# Mutations in a minibinder against immunity protein Imm1

Target, Imm1 from Bacillaceae (possibly a single domain): MMKYSYKEFSPSLLAQIKEIEESLKEPIALLLKKYKSVFAEKNIDFGAGLEIEGENHFTPGYNSVVVIGITEEDDELLDLYMITIWKCERTWLGMPVSKNIPGCKITGELVEESVKEVLLELEEHIEEIWKED

Starting binder, 64 residues: SELSEELERLKTRLAKAERRLERLSGFRNGGMVRIKYYKERLEKSIARIEEEIKEVEAEIAAAQ

In silico complex, binder last:
Amino acid sequence: MMKYSYKEFSPSLLAQIKEIEESLKEPIALLLKKYKSVFAEKNIDFGAGLEIEGENHFTPGYNSVVVIGITEEDDELLDLYMITIWKCERTWLGMPVSKNIPGCKITGELVEESVKEVLLELEEHIEEIWKED
Amino acid sequence: SELSEELERLKTRLAKAERRLERLSGFRNGGMVRIKYYKERLEKSIARIEEEIKEVEAEIAAAQ
């Protein structure tokens, strides 16, 4: 993850984050379609999506995460895999905090991989789980 | 014994589910539909595994 301090929160960084998030939506939908039918042959539910919490990228509490989950027929979660795209949080001494206390800083973390590399990592992970059966 | 091995498998499953739920605990679930669903599945699995552990522990105790 590439780290950003609050003074580095710029319109160009915002545009970069939004471009990555938008660029991931369609490929992940295609990945979901592909693997949902593949795993359905074994009565296993495959789920994938870009999940976003918060509305303002530069407000602490914002998270965008690619998540993959594989669930067995009795709803047991067989696998859970997550790649954070962008996270904005409050930190104190390098640790996440939920409150605005004196000495807190606002920081951001951006995925270092390209969109193509994120998708490749996801597919490699899914194929590894498929081989394990 | 078979019961002892089953108990250890159940404890391993429980620990794995608890770690996964802890990883998801930082999300508030607003707009994160899949993460909310996985949290709910993990909570159900944990409760079920805990019941199974109680049953196996009772069987072990009864066999002594």

The site consists mainly of target strands, where hydrophobic Val65, Val67, Leu77, Leu80 and Met82 lie alongside acidic Glu51, Glu53, Asp75 and Glu76. The binder meets it with two helices and their connecting loop. All structures and outcomes here are computed, and none is measured. Mutations are always in the binder, and each mutant is compared with the incumbent, the best design so far.

## p.Phe27His and p.Arg28Gln

These loop mutations are predicted to impair binding. Phe27 rests against target Asn63, Val65 and Met82, which the more polar histidine only grazes. Gln28 loses the backbone hydrogen bond to target Glu53. Either loss could be responsible.

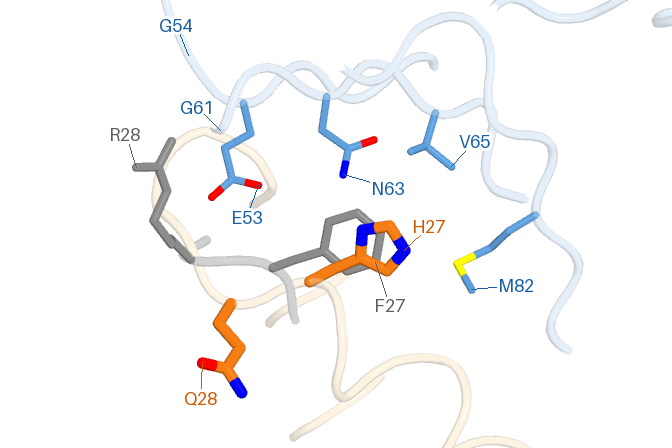
Mutations p.Phe27His and p.Arg28Gln near target Glu53, Asn63, Val65 and Met82, with old side chains gray, new ones orange and target residues blue. Each close-up shows one of several predicted models, with close polar atoms joined by dashes; the text counts only contacts that most of the models share.

## p.Ile35Arg and p.Arg48His

With this helix 2 pair, predicted binding is sharply down. No reliable pose emerges. Ile35 donates or accepts a backbone hydrogen bond with target Glu51, whereas Arg48 only brushes target Glu76, so the long, charged side chain at 35 is the likelier cause.

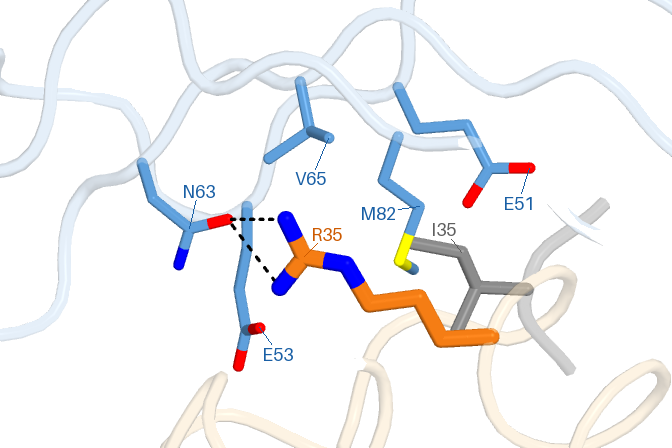
Mutation p.Ile35Arg near target Glu51, Val65 and Met82.

## p.Tyr37Phe and p.Arg48Asn

This mutant is modeled as neither stronger nor weaker. In helix 2, Tyr37 skims target Thr71 and Asp75, and Arg48 skims target Glu76. Neither replacement holds a contact, suggesting that the original ones contribute little.

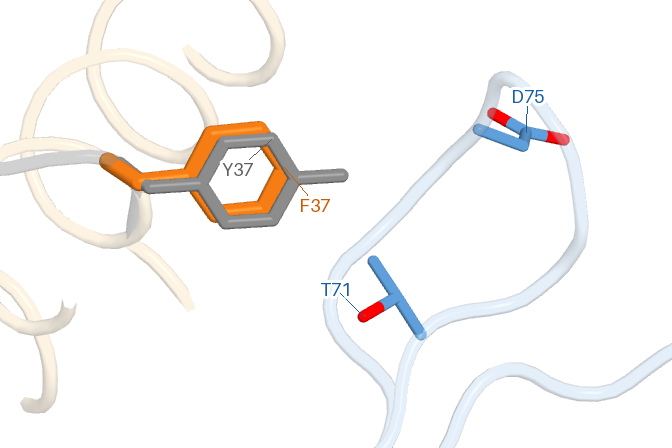
Mutation p.Tyr37Phe near target Thr71 and Asp75.

## p.Met32Arg and p.Ile35Lys

Under these mutations, computed binding is far worse. Loop residue Met32 ordinarily lies across target Glu51, Ile52, Glu53 and Asn63, but the mutant has no dependable pose. Despite the nearby acids, positive charges apparently cannot replace both hydrophobic side chains.

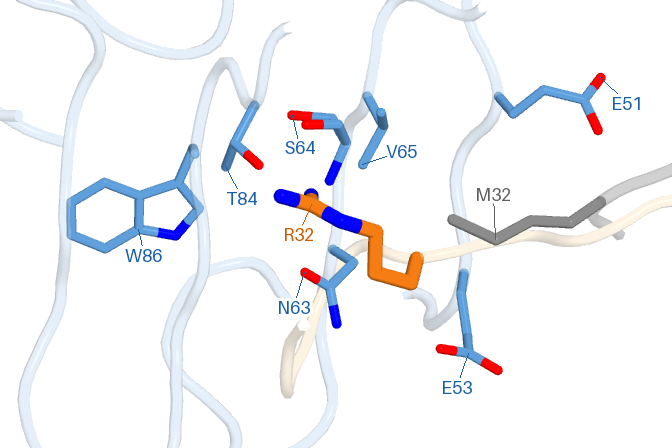
Mutation p.Met32Arg, overlaid on the earlier pose, near target Glu51, Glu53 and Asn63.

## p.Gly31Ile and p.Val33Arg

In the model, this pair severely impairs binding. The pose becomes uncertain. Loop residue Gly31 hardly meets target Ile52, while Val33 opens helix 2 with a backbone hydrogen bond to target Glu51. Replacing flexible glycine or adding bulk at 33 might distort this junction.

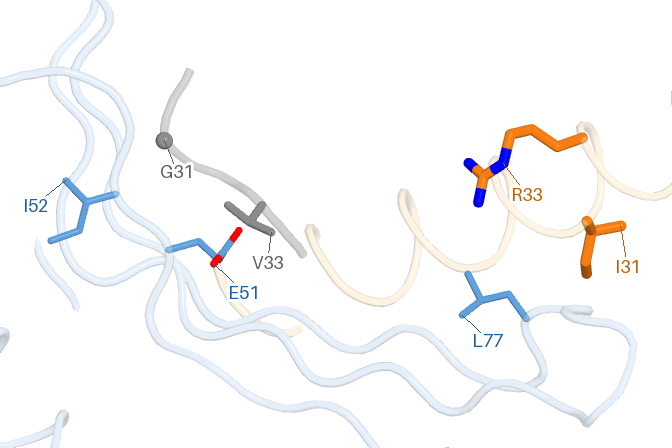
Mutations p.Gly31Ile and p.Val33Arg, overlaid on the earlier pose, near target Glu51 and Ile52.

## p.Leu24Glu and p.Arg34His

Predicted binding falls steeply with these mutations. No trustworthy pose remains. Leu24, in helix 1, normally covers target Leu80 and Met82, an unfavorable setting for a carboxylate. Arg34, in helix 2, spans target Gly47, Ala48, Glu51 and Val67, and its replacement may also contribute.

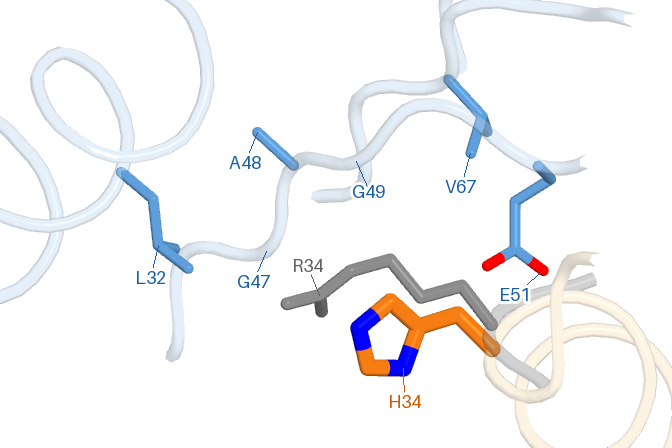
Mutation p.Arg34His, overlaid on the earlier pose, near target Gly47, Ala48, Glu51 and Val67.

## p.Val33Pro and p.Arg34Leu

This mutant is the stronger predicted binder and becomes the incumbent. Pro33 trades a backbone hydrogen bond to target Glu51 for packing against it. Leu34 gives up arginine's hydrogen bond to the target Ala48 backbone but still contacts target Ala48, Glu51 and Val67. Proline may stabilize the helix start, and leucine may suit the largely nonpolar surface; their effects are not separated.

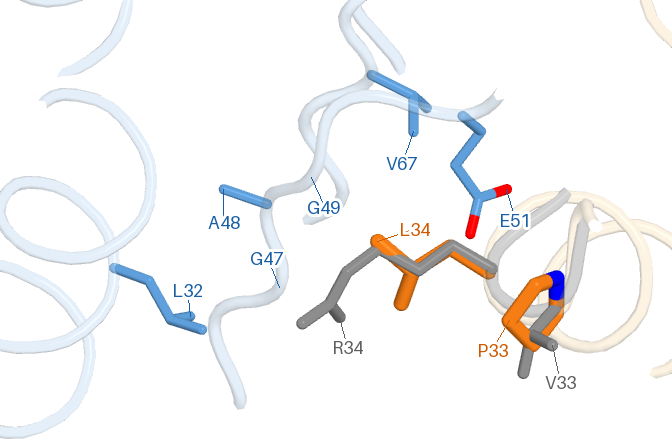
Mutations p.Val33Pro and p.Arg34Leu near target Ala48, Glu51 and Val67.

## p.Leu24Lys

Under this mutation alone, modeled binding is much worse. Leucine's contact with target Leu80 and Met82 gives way to an unresolved pose. Together with the glutamate mutant, this suggests that the hydrophobic patch resists charge of either sign.

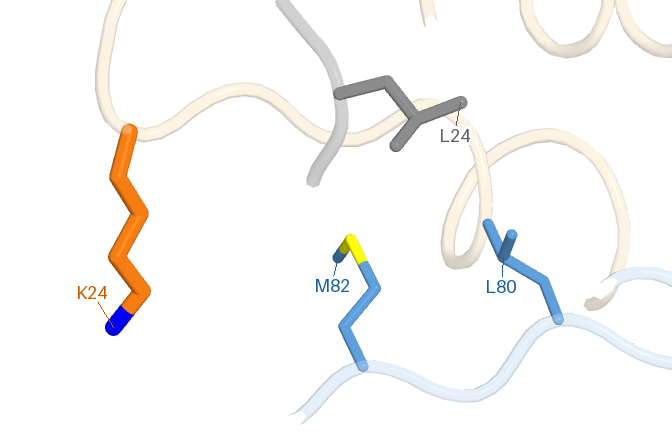
Mutation p.Leu24Lys, overlaid on the earlier pose, near target Leu80 and Met82.

## p.Arg23Ile

This helix 1 mutation appears to leave predicted binding unaffected. Arg23 leans on target Met82, which isoleucine scarcely reaches, and binder Arg41 gains a salt bridge to target Asp75. The Met82 contact from this position seems dispensable.

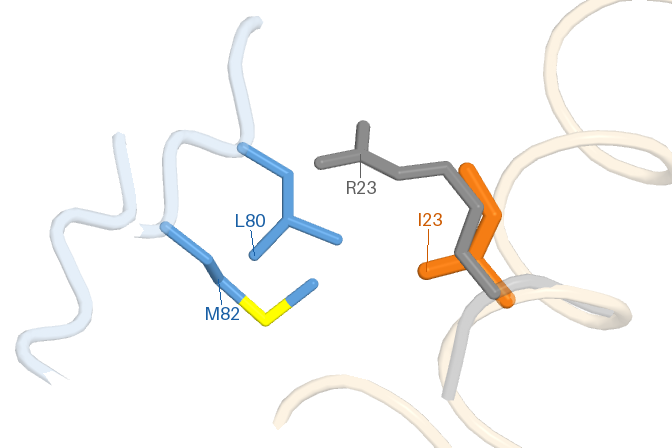
Mutation p.Arg23Ile near target Leu80 and Met82.

## p.Arg20Asp and p.Arg23Glu

For these helix 1 charge reversals, computed binding is flat. Arg20 hydrogen-bonds to the backbone of target Leu77 and Leu78 and pairs with target Asp79; Asp20 retains only contact with target Leu80. Glu23 still meets target Met82. Arginine's polar contacts may bring little net benefit.

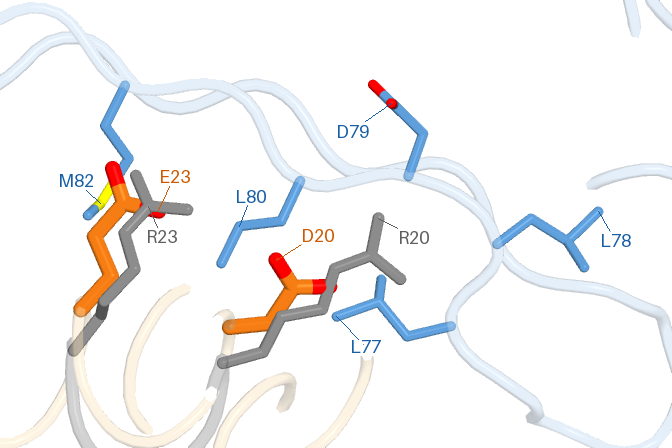
Mutations p.Arg20Asp and p.Arg23Glu near target Leu77, Asp79, Leu80 and Met82.

## p.Leu34Tyr and p.Leu42Val

The model ranks this mutant level with the incumbent. Tyr34 leaves target Val67 but reaches target Gly47 and Gly49, whose lack of side chains probably makes room for a ring. Farther along helix 2, Val42 preserves leucine's contact with target Leu77.

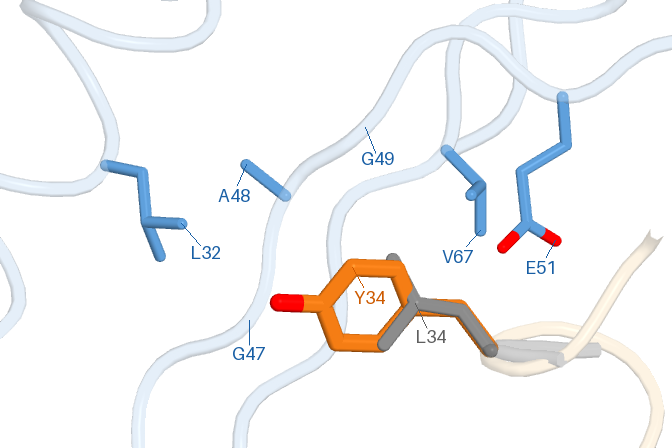
Mutation p.Leu34Tyr near target Gly47, Gly49 and Val67.

## p.Gly30Lys and p.Met32His

With these loop mutations, predicted binding is far poorer. Lys30 loses glycine's faint contact with target Ile52 and Glu53. His32 hydrogen-bonds to target Asn63 but leaves target Ile52. Binder Arg28 exchanges its backbone hydrogen bond to target Glu53 for a salt bridge, and helix 1 loses some packing, suggesting a shifted fit.

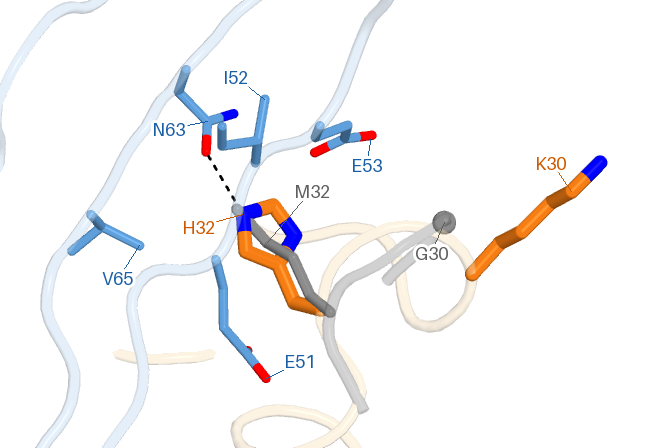
Mutations p.Gly30Lys and p.Met32His near target Ile52, Glu53 and Asn63.

## p.Phe27Ser and p.Leu34Met

Modeled together, these mutations greatly impair binding. Met34 keeps leucine's contacts and adds target Gly47 and Gly49. Ser27, however, abandons target Asn63, Val65 and Met82, and binder Asn29 loses its backbone hydrogen bond to target Glu53. Removing the phenyl ring is the more plausible cause.

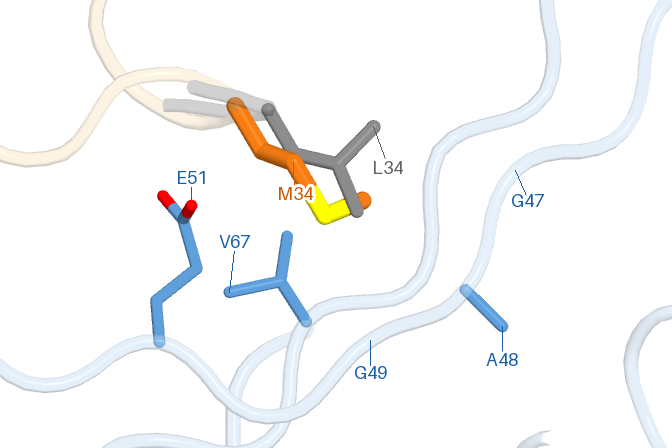
Mutation p.Leu34Met near target Gly47, Gly49 and Val67.

## p.Arg20Phe

Predicted binding is up with this mutation, which is carried forward. Phe20 forgoes arginine's polar bonds and lies along target Leu77, Leu78, Asp79 and Leu80. Binder Lys16 and Arg23 gain hydrogen bonds to the backbone of target Leu78 and Leu80, respectively. The ring probably helps by covering this leucine-rich stretch.

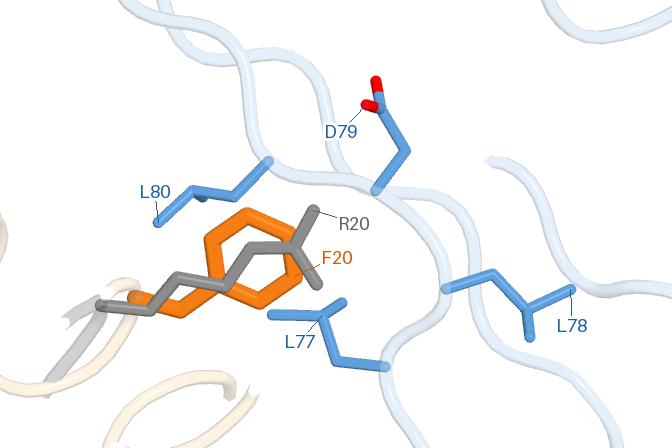
Mutation p.Arg20Phe near target Leu77, Leu78, Asp79 and Leu80.

## p.Arg23Ile and p.Tyr37Val

This mutant is expected to bind more strongly and replaces the incumbent. Ile23 loses the hydrogen bond to target Leu80, and position 37 has no lasting contact before or after, so direct contacts do not explain the gain. Elsewhere, binder Arg41 gains a salt bridge to target Asp45 and a hydrogen bond to target Thr71, while binder Ser45 meets target Glu76. Since p.Arg23Ile was neutral earlier, Val37 or the Phe20 background may matter.

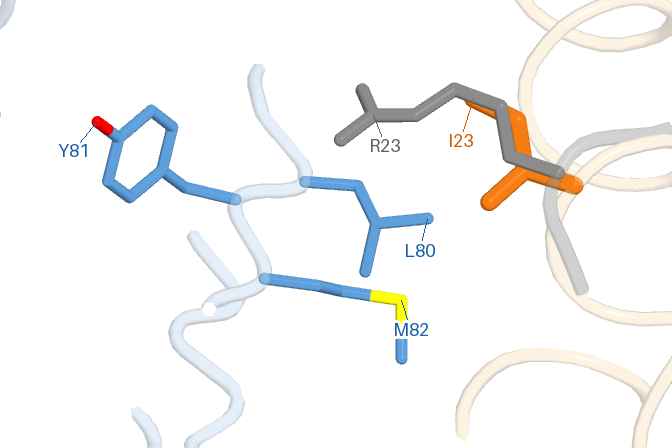
Mutation p.Arg23Ile near target Leu80, Tyr81 and Met82.

## p.Lys16Arg and p.Arg28Pro

Under this pair, computed binding is essentially unchanged. In helix 1, Arg16 swaps lysine's hydrogen bond to target Leu78 for a salt bridge to target Glu76. Pro28 packs against target Glu53, whose hydrogen bonding shifts from the binder backbone at 28 and 29 to Gly31. These exchanges may balance.

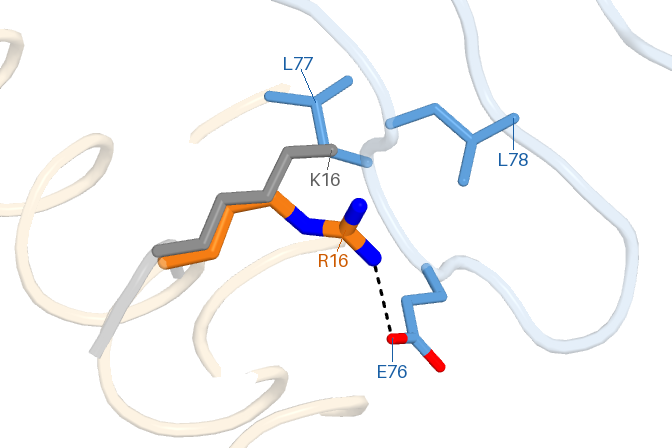
Mutation p.Lys16Arg near target Glu76, Leu77 and Leu78.

## p.Leu34Phe and p.Tyr38Met

These helix 2 mutations are predicted to weaken binding. Phe34 extends leucine's contacts to target Gly47 and Gly69. Met38 keeps target Val67 and adds target Leu80, but loses tyrosine's contact with target Leu77 and hydrogen bond to the target Gly69 backbone. Because a ring at 34 was tolerated earlier, losing Tyr38 is the likelier explanation.

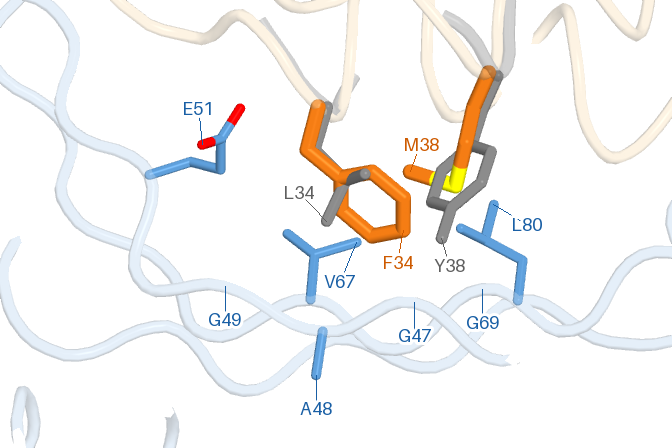
Mutations p.Leu34Phe and p.Tyr38Met near target Gly47, Val67, Gly69 and Leu80.

## p.Gly26Pro and p.Ile35Ala

For this pair, predicted binding holds level. Position 26, ending helix 1, stays clear of the target. Ala35 loses isoleucine's contact with target Val67 but keeps the backbone hydrogen bond to target Glu51, which may matter more than side-chain bulk.

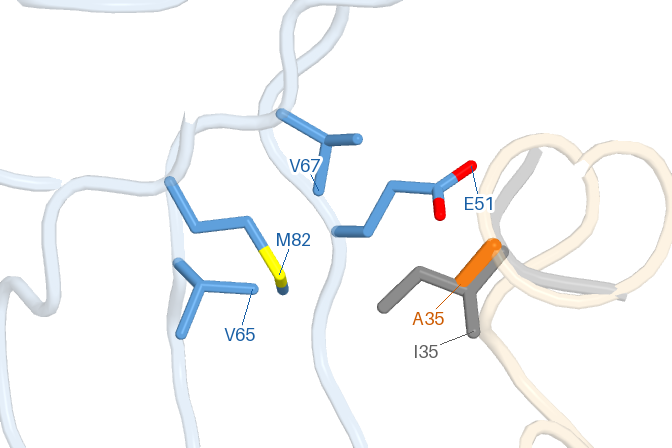
Mutation p.Ile35Ala near target Glu51 and Val67.

## Final design

The best design carries p.Arg20Phe, p.Arg23Ile, p.Val33Pro, p.Arg34Leu and p.Tyr37Val. It is predicted to bind far better than the starting binder, with a confidently modeled interface.

Final sequence: SELSEELERLKTRLAKAERFLEILSGFRNGGMPLIKVYKERLEKSIARIEEEIKEVEAEIAAAQ

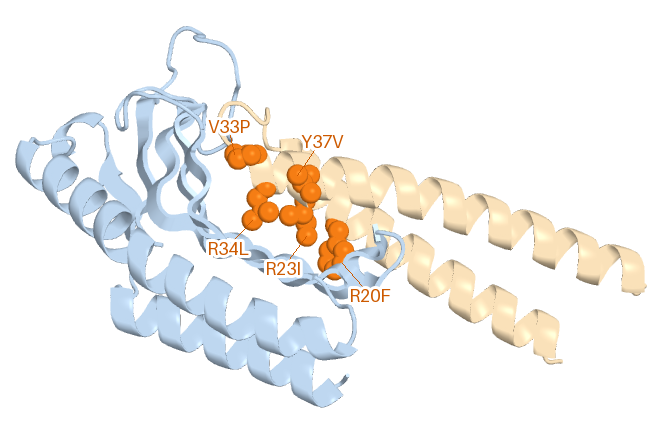
The final complex, with the target pale blue, the binder pale orange and side chains that differ from the start as orange spheres.

## What the target wants

The predictions favor hydrophobic cover over target Leu77 to Met82, supplied by binder Phe20, Leu24 and Phe27. They also favor retaining Met32 in the loop and starting helix 2 with Pro33 and Leu34, where backbone hydrogen bonds from 34 and 35 engage target Glu51. Position 34 appears to accept tyrosine, and 35 alanine.

Farther along, the favored design keeps binder Tyr38 to combine packing with a hydrogen bond to target Gly69, a hydrophobic residue at 42 against target Leu77, and Arg41 beside target Asp45 and Thr71. Binder positions 16, 23, 26 and 48 look more permissive.

The clearest thing to avoid is charge at binder position 24. Paired mutations also argue against polar replacements at 27 and 32, basic residues at 33 and 35, and bulky substitutes for Gly30 or Gly31. Although the site is rich in acids, every mutant that introduces a positive charge in place of a hydrophobic residue is predicted to bind far worse.